Substitutions in a minibinder against a peptidase M15B domain

The target is the peptidase M15B domain-containing protein from Galliscardovia ingluviei.

Target sequence: MARIHERAGPAITQKIQHIAPQYGFVLRFPDGKQDVTGIEYEDWHYRYVGPEIAQYMTAQGWTLEELVSNLNNPAQ

Starting binder sequence: MSLEERFEERGRKYAESAVKIIFKLPDGRKAFLNFLKNEGEVMVVLEEFESEEEAVEFVRRRRSESRYKNIPFIVVFKDGSGNLIIIER

Computed backbone of the complex, before any changes:
């Protein structure tokens, strides 16, 4: 069974990604972050981190790896 | 159940199991990181199935073939009549 994300589903996929953070979930391996995560884009793979952190990560455009890096090096 | 309700319910279950670690965000605010040993994962899959039975079978096969054993799935699909169905397995 093939995913339809590429042909019919970008709007639905974007909607899913948009609503997840308010419920505490982030996309684990986002598009364009393979150099940071080591993993290609997985549009189905979410991880719970809690709403505060999920929303913050989403606003920053960060993966979990980037969040952890910035926890140890607060912004100047 | 809507997609939002599925996320809310799953999130609530994970929040109950999480270790909450307080840390300081780069902007100075304090926040809770919810940490789970099982990584707190959910697979949100968008597929075309003719029935819920097909969706359940898809999850069973996916779980047996992958690193996603014991990971919950939220499956979003349109059935053969065009209705949007959202299930968790």

Nothing here was tested at the bench; all structures and effects on binding are a model's predictions.

1. Q: Binder loop residue G40 makes a backbone hydrogen bond with the backbone of target Y48. Does G40->Y undermine what the starting design does well? A: Yes, it is predicted to. The tyrosine keeps that bond and leans against target Y48, but binder F32 loses its backbone bond to target E52, and binder N34 leaves target V49 and G50. The added bulk may displace the neighbouring strand.

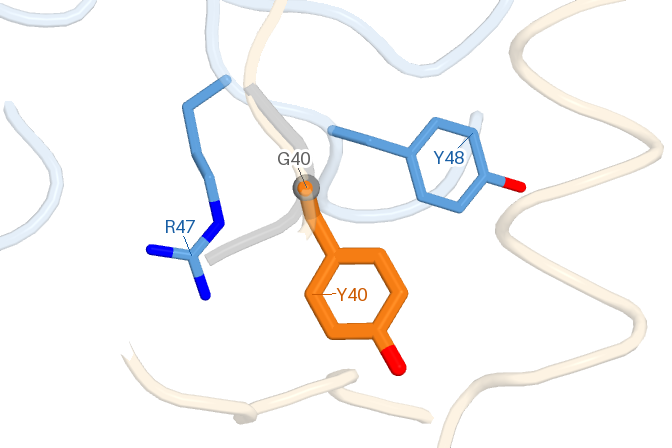
G40->Y beside target R47 and Y48, with the old side chain in gray, the new one in orange and target residues in blue. Each close-up shows one of several predicted models, with close polar atoms joined by dashes; the text goes by what most predictions agree on, which may be fewer bonds.

2. Q: L3, in the binder's first helix, rests against target I16 and I19. If we make L3->T, do we lose affinity? A: Yes, predicted affinity falls sharply, and the binder can no longer be placed reliably. Threonine is shorter and more polar than leucine, so it probably covers these greasy isoleucines poorly.

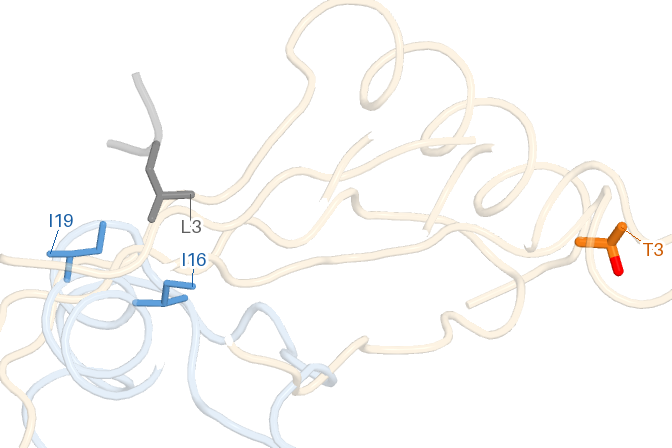
L3->T laid onto the parent's pose, near target I16 and I19.

3. Q: Binder E8, in the first helix, lies against target Y23, while binder E47, in the third strand, has no lasting target contact. What do E8->W and E47->W together do to complex formation? A: It is predicted to be strongly disfavoured, with no trustworthy arrangement of the complex. Exchanging charged side chains for large rings could disturb the fit or the fold, but this variant cannot apportion the blame.

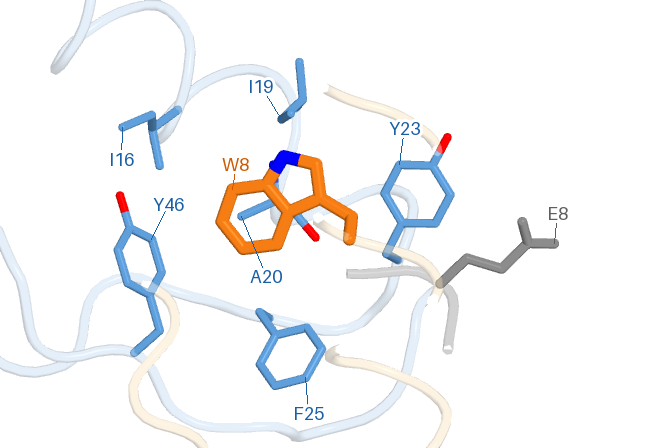
E8->W laid onto the parent's pose, near target I19, Y23 and F25.

4. Q: Binder G40 pairs with the backbone of target Y48. Binder V42, in the third strand, pairs with target Y46 and touches target F25. How would G40->Q with V42->T change the interaction? A: They are predicted to weaken it. Q40 loses its backbone bond and only grazes target R47 and Y48. T42 keeps its pairing but leaves F25, and binder E39 loses its backbone bond to R47. The loop may need glycine's compactness, and the F25 ring may prefer a nonpolar neighbour; the effects are not separated.

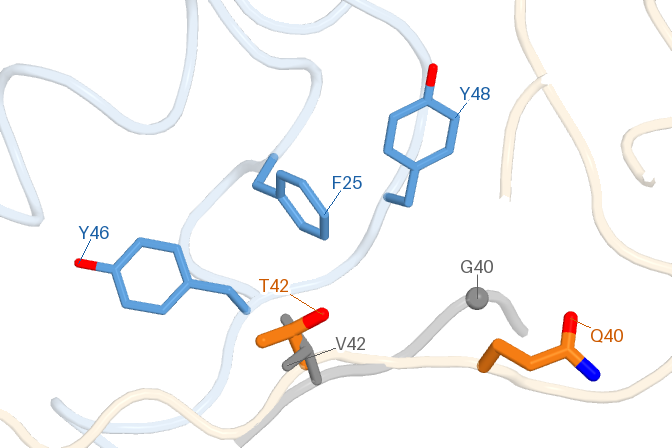
V42->T and G40->Q with target F25, Y46 and Y48.

5. Q: Binder E8 lies against target Y23. Weaker or stronger: the binder with E8->F alone? A: Much weaker, by prediction, and no dependable binding position emerges. An aromatic ring here is thus harmful by itself. Both phenylalanine and tryptophan may crowd the helix against Y23 or remove a useful charge, though no contacts are available to settle it.

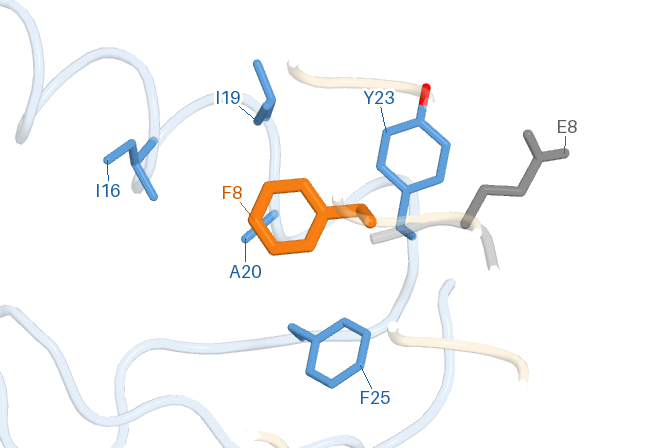
E8->F laid onto the parent's pose, near target I19, Y23 and F25.

6. Q: Binder Y14, in the first helix, touches target F25 and Y48, and binder L25, in the first strand, touches target Y56. Do Y14->F and L25->N undermine the parent sequence's fit? A: Yes, severely, in the prediction. F14 keeps both partners, but N25 has no stable target contact. Binder F23, P26 and A31 lose target L71, Y56 and I53 respectively, although binder F32 gains nonpolar contacts. Polar asparagine on this hydrophobic patch is the likelier cause, but it was not tried alone.

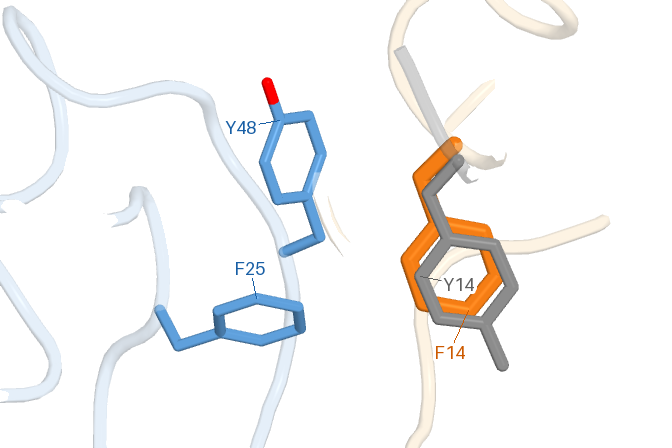
Y14->F with target F25 and Y48.

7. Q: Binder E48, in the loop after the third strand, touches target I4. If we make E48->D, do we lose affinity? A: No, we are predicted to gain it, and this variant becomes the parent sequence. The shorter acid leaves I4 and brushes target R7. A negative charge near arginine is plausibly helpful, though so light a contact does not fully explain the gain.

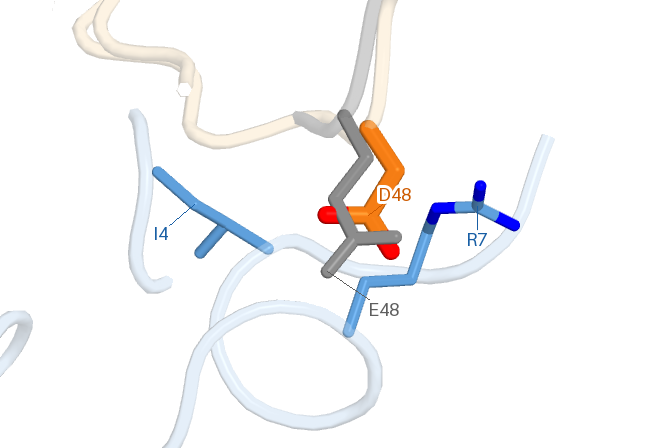
E48->D with target I4 and R7.

8. Q: Binder F23, in the first strand, sits against target I53, L67 and L71. Binder E41, in the third strand, touches and hydrogen-bonds to target H45. What is the outlook for complex formation with F23->L and E41->P? A: It is predicted to be strongly disfavoured. The binder shifts, L23 misses L67, and P41 exchanges H45 for target F25. Binder L36 and G40 lose their backbone bonds to target R47 and Y48. Proline probably distorts the strand, though the smaller side chain at 23 may contribute.

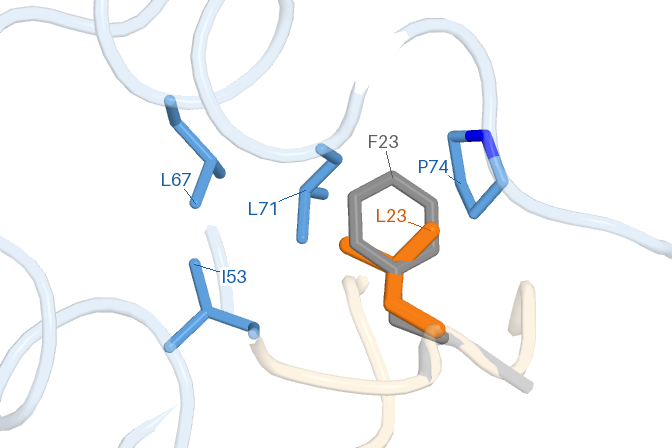
F23->L with target I53, L67 and L71.

9. Q: Binder F32, in the second strand, bonds through its backbone to target E52. Binder L46, in the third strand, touches target A8 and I12. How would F32->V with L46->A change the interaction? A: They are predicted to strengthen it, and both join D48 in the parent sequence. V32 keeps the bond and now rests against E52, taking over from binder A31, while A46 retains only I12. Binder E4 gains a salt bridge with target K15, and binder V76 reaches I12. Smaller side chains may let the binder settle better, but neither substitution can be credited alone.

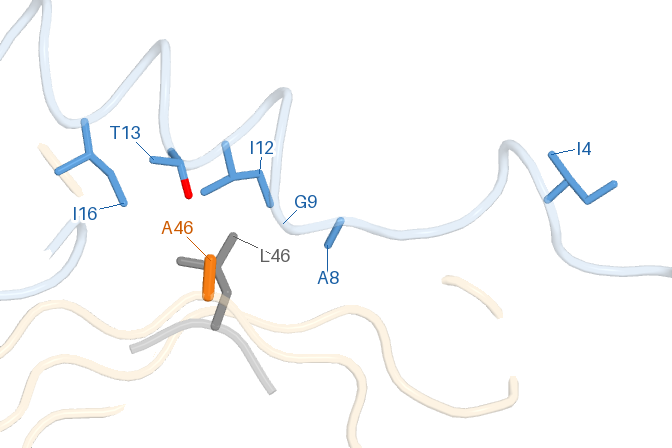
L46->A with target A8, I12 and I16.

10. Q: Binder loop residue L36 bonds through its backbone to target R47, and binder K78, in the fourth strand, skims target E6 and A8. Weaker or stronger: the binder with L36->E and K78->R? A: Weaker, the prediction says. R78 stays just as marginal, while E36 loses the bond and finds no lasting partner. The leucine may help hold the loop in shape, and an acid near an arginine does not guarantee a salt bridge. The two effects remain entangled.

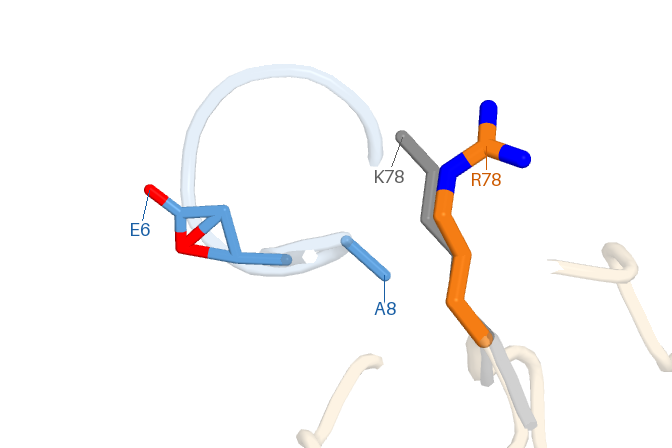
K78->R with target E6 and A8.

11. Q: Binder V45, in the third strand, grazes target W44, and binder L84, in the fifth, grazes target I12. Do V45->A and L84->F undermine the parent sequence's fit? A: Yes, they are predicted to. A45 still only brushes W44, and F84 makes fuller contact with I12. These contacts do not explain the decline, which might arise within the binder's own fold.

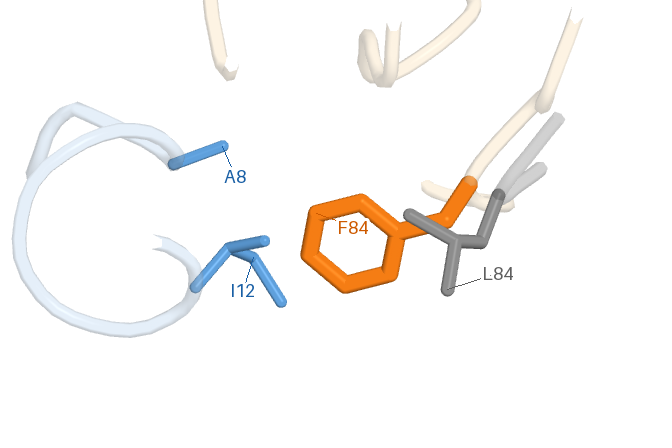
L84->F with target A8 and I12.

12. Q: Binder G11, in the first helix, lies just within reach of target Y23, F25 and Y48. If we make G11->A, do we lose affinity? A: No, predicted affinity is about the same, and the parent sequence keeps glycine. The new methyl group nestles against F25 and Y48, so there seems to be room for it but little reward.

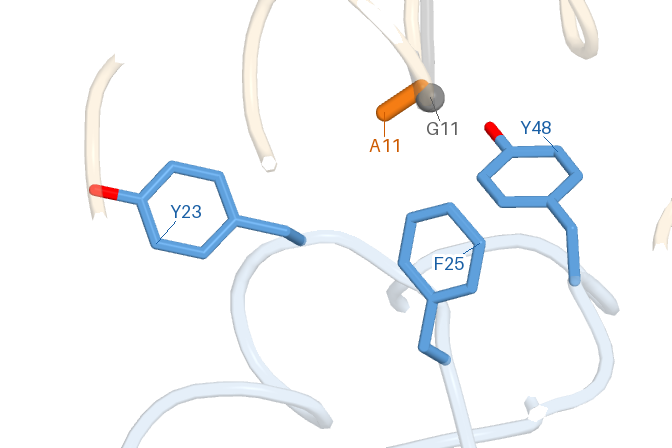
G11->A with target Y23, F25 and Y48.

13. Q: Binder E41 touches and hydrogen-bonds to target H45. What does E41->D do to complex formation? A: It is predicted to leave it essentially unaffected, so E41 stays. Aspartate preserves the H45 contacts and adds a salt bridge with target R47. The cost of stripping water from those charges may cancel the benefit of pairing them.

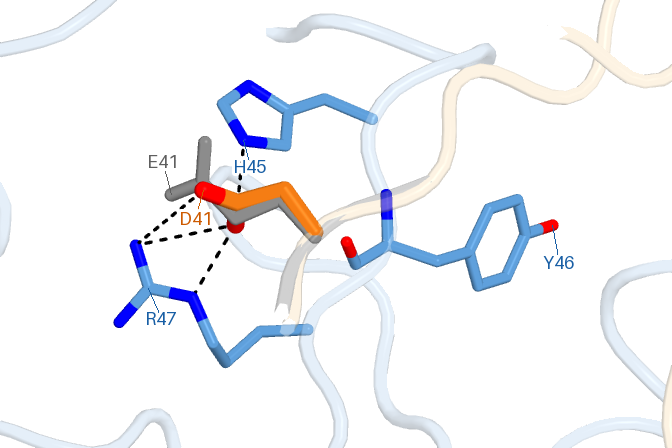
E41->D with target H45, Y46 and R47.

14. Q: Binder V32 rests against target E52 and bonds to it through the backbone. How would V32->M change the interaction? A: It is expected to make little difference, and V32 is retained. Methionine keeps the bond but gives up the side-chain contact, and binder F23 loses target I53. Phenylalanine, valine and methionine all support the backbone bond, which may be this position's main contribution.

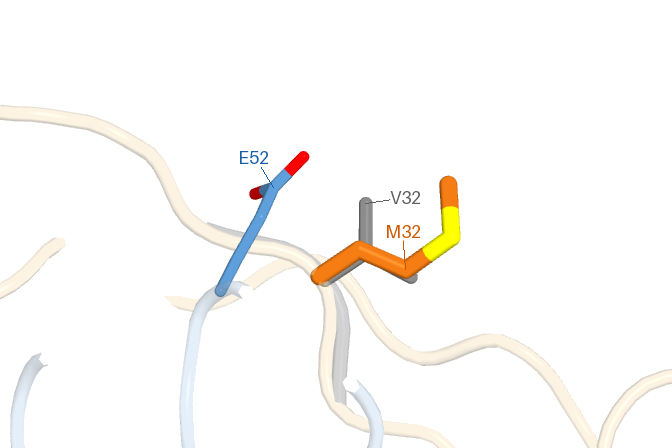
V32->M with target E52.

15. Q: Binder M43, in the third strand, lies across target W44 and H45. Weaker or stronger: the binder with M43->I? A: Neither, as predicted, so M43 remains. Isoleucine touches the same rings, suggesting that either medium-sized nonpolar side chain covers them adequately.

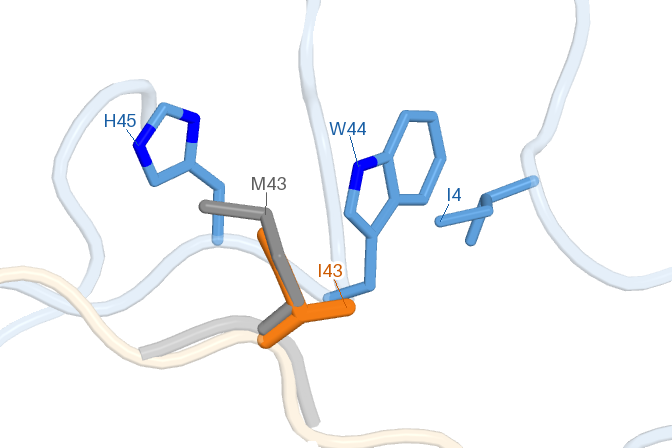
M43->I with target W44 and H45.

16. Q: Binder V44, in the third strand, pairs with the backbone of target W44 and touches target I16 and Y46. Binder V76, in the fourth, touches target I12. Do V44->W and V76->L undermine the parent sequence's fit? A: Yes, the predicted fit suffers. Both keep their partners, binder L36 reaches target Y48, and binder E41 gains a salt bridge with target R47. The contacts do not account for the result; strain from one or both larger side chains is a possibility.

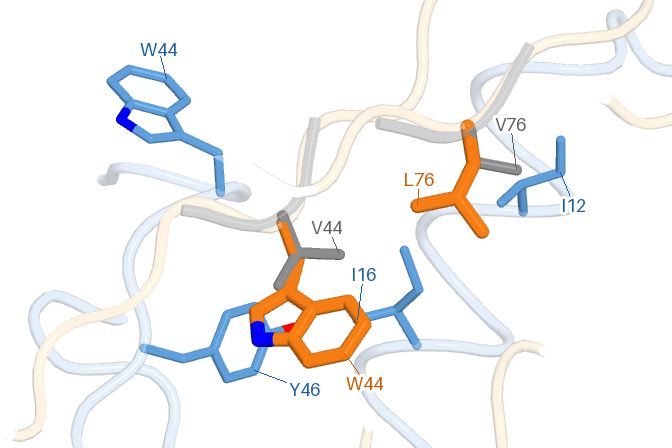
V44->W and V76->L with target I12, I16, W44 and Y46.

17. Q: Binder F7, in the first helix, touches target I16, I19, A20, Y23 and F25. Binder N34, in the second strand, lies along target Y48, V49 and G50 and pairs with the V49 backbone. If we make F7->L and N34->K, do we lose affinity? A: No, predicted affinity holds roughly level, and the parent sequence is unchanged. L7 gives up I16 and A20, and K34 lies less closely against V49 but keeps the pairing. The remaining nonpolar contacts and backbone bond appear to suffice.

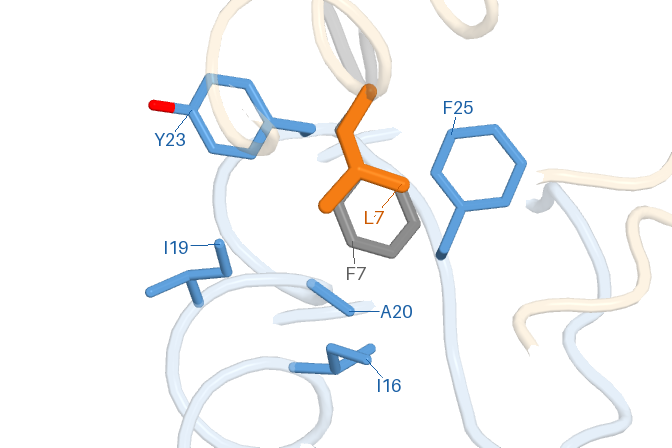
F7->L with target I16, I19, A20, Y23 and F25.

18. Q: Binder E4, in the first helix, forms a salt bridge with target K15 and touches target I19 and Y23. How does complex formation fare with E4->N? A: It is predicted to be largely unaffected, so E4 is kept. Asparagine loses K15 and I19 but hydrogen-bonds to Y23, while binder E47 gains a salt bridge with target R7. The new polar contacts may offset those lost.

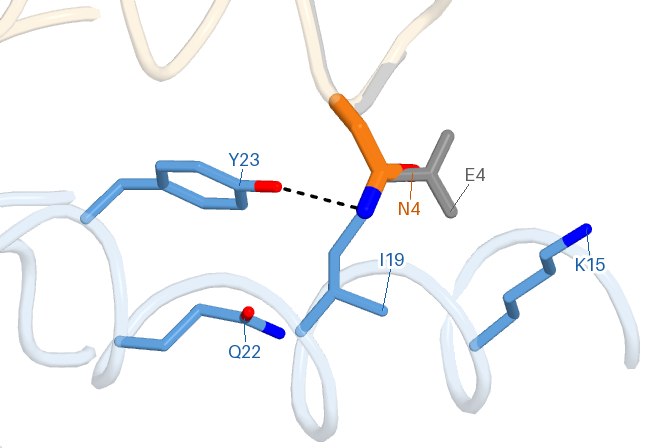
E4->N with target K15, I19 and Y23.

The best design is variant 9, which carries F32->V, L46->A and E48->D and is predicted to bind far better than the starting design. In its confidently modelled complex, binder D48 forms a salt bridge with target R7 and a hydrogen bond to the backbone of target A8.

Final binder sequence: MSLEERFEERGRKYAESAVKIIFKLPDGRKAVLNFLKNEGEVMVVAEDFESEEEAVEFVRRRRSESRYKNIPFIVVFKDGSGNLIIIER

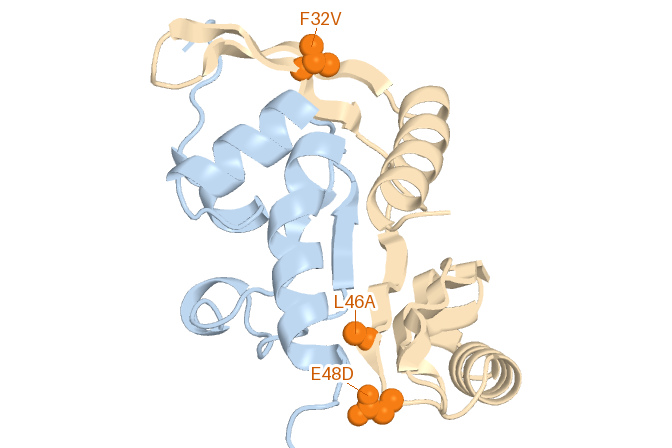
The whole final complex, with the target pale blue, the binder pale orange and the side chains that differ from the start as orange spheres.

What does this target want? The predictions favour a binder that pairs with its backbone: binder G40, V42 and V44 with target Y48, Y46 and W44, and binder N34 with target V49. They favour nonpolar cover for target I16, I19, Y23 and F25, supplied by leucine at binder position 3 and phenylalanine or leucine at 7. A second patch, target I53, Y56 and L71, is served by binder F23, L25, P26 and L33. A short acid at binder 48 suits target R7, and valine at 32 with alanine at 46 is favoured as a pair. Binder positions 4, 11, 41 and 43 tolerate the modest changes tried.

The predictions argue against threonine at binder position 3, aromatic rings at 8 and a bulky replacement for G40. With less certainty, because they were tested only in pairs, they also discourage polar residues at 25, 36 and 42, proline at 41, and larger side chains at 44, 76 and 84. An extra contact or salt bridge is not by itself a sign of better predicted binding.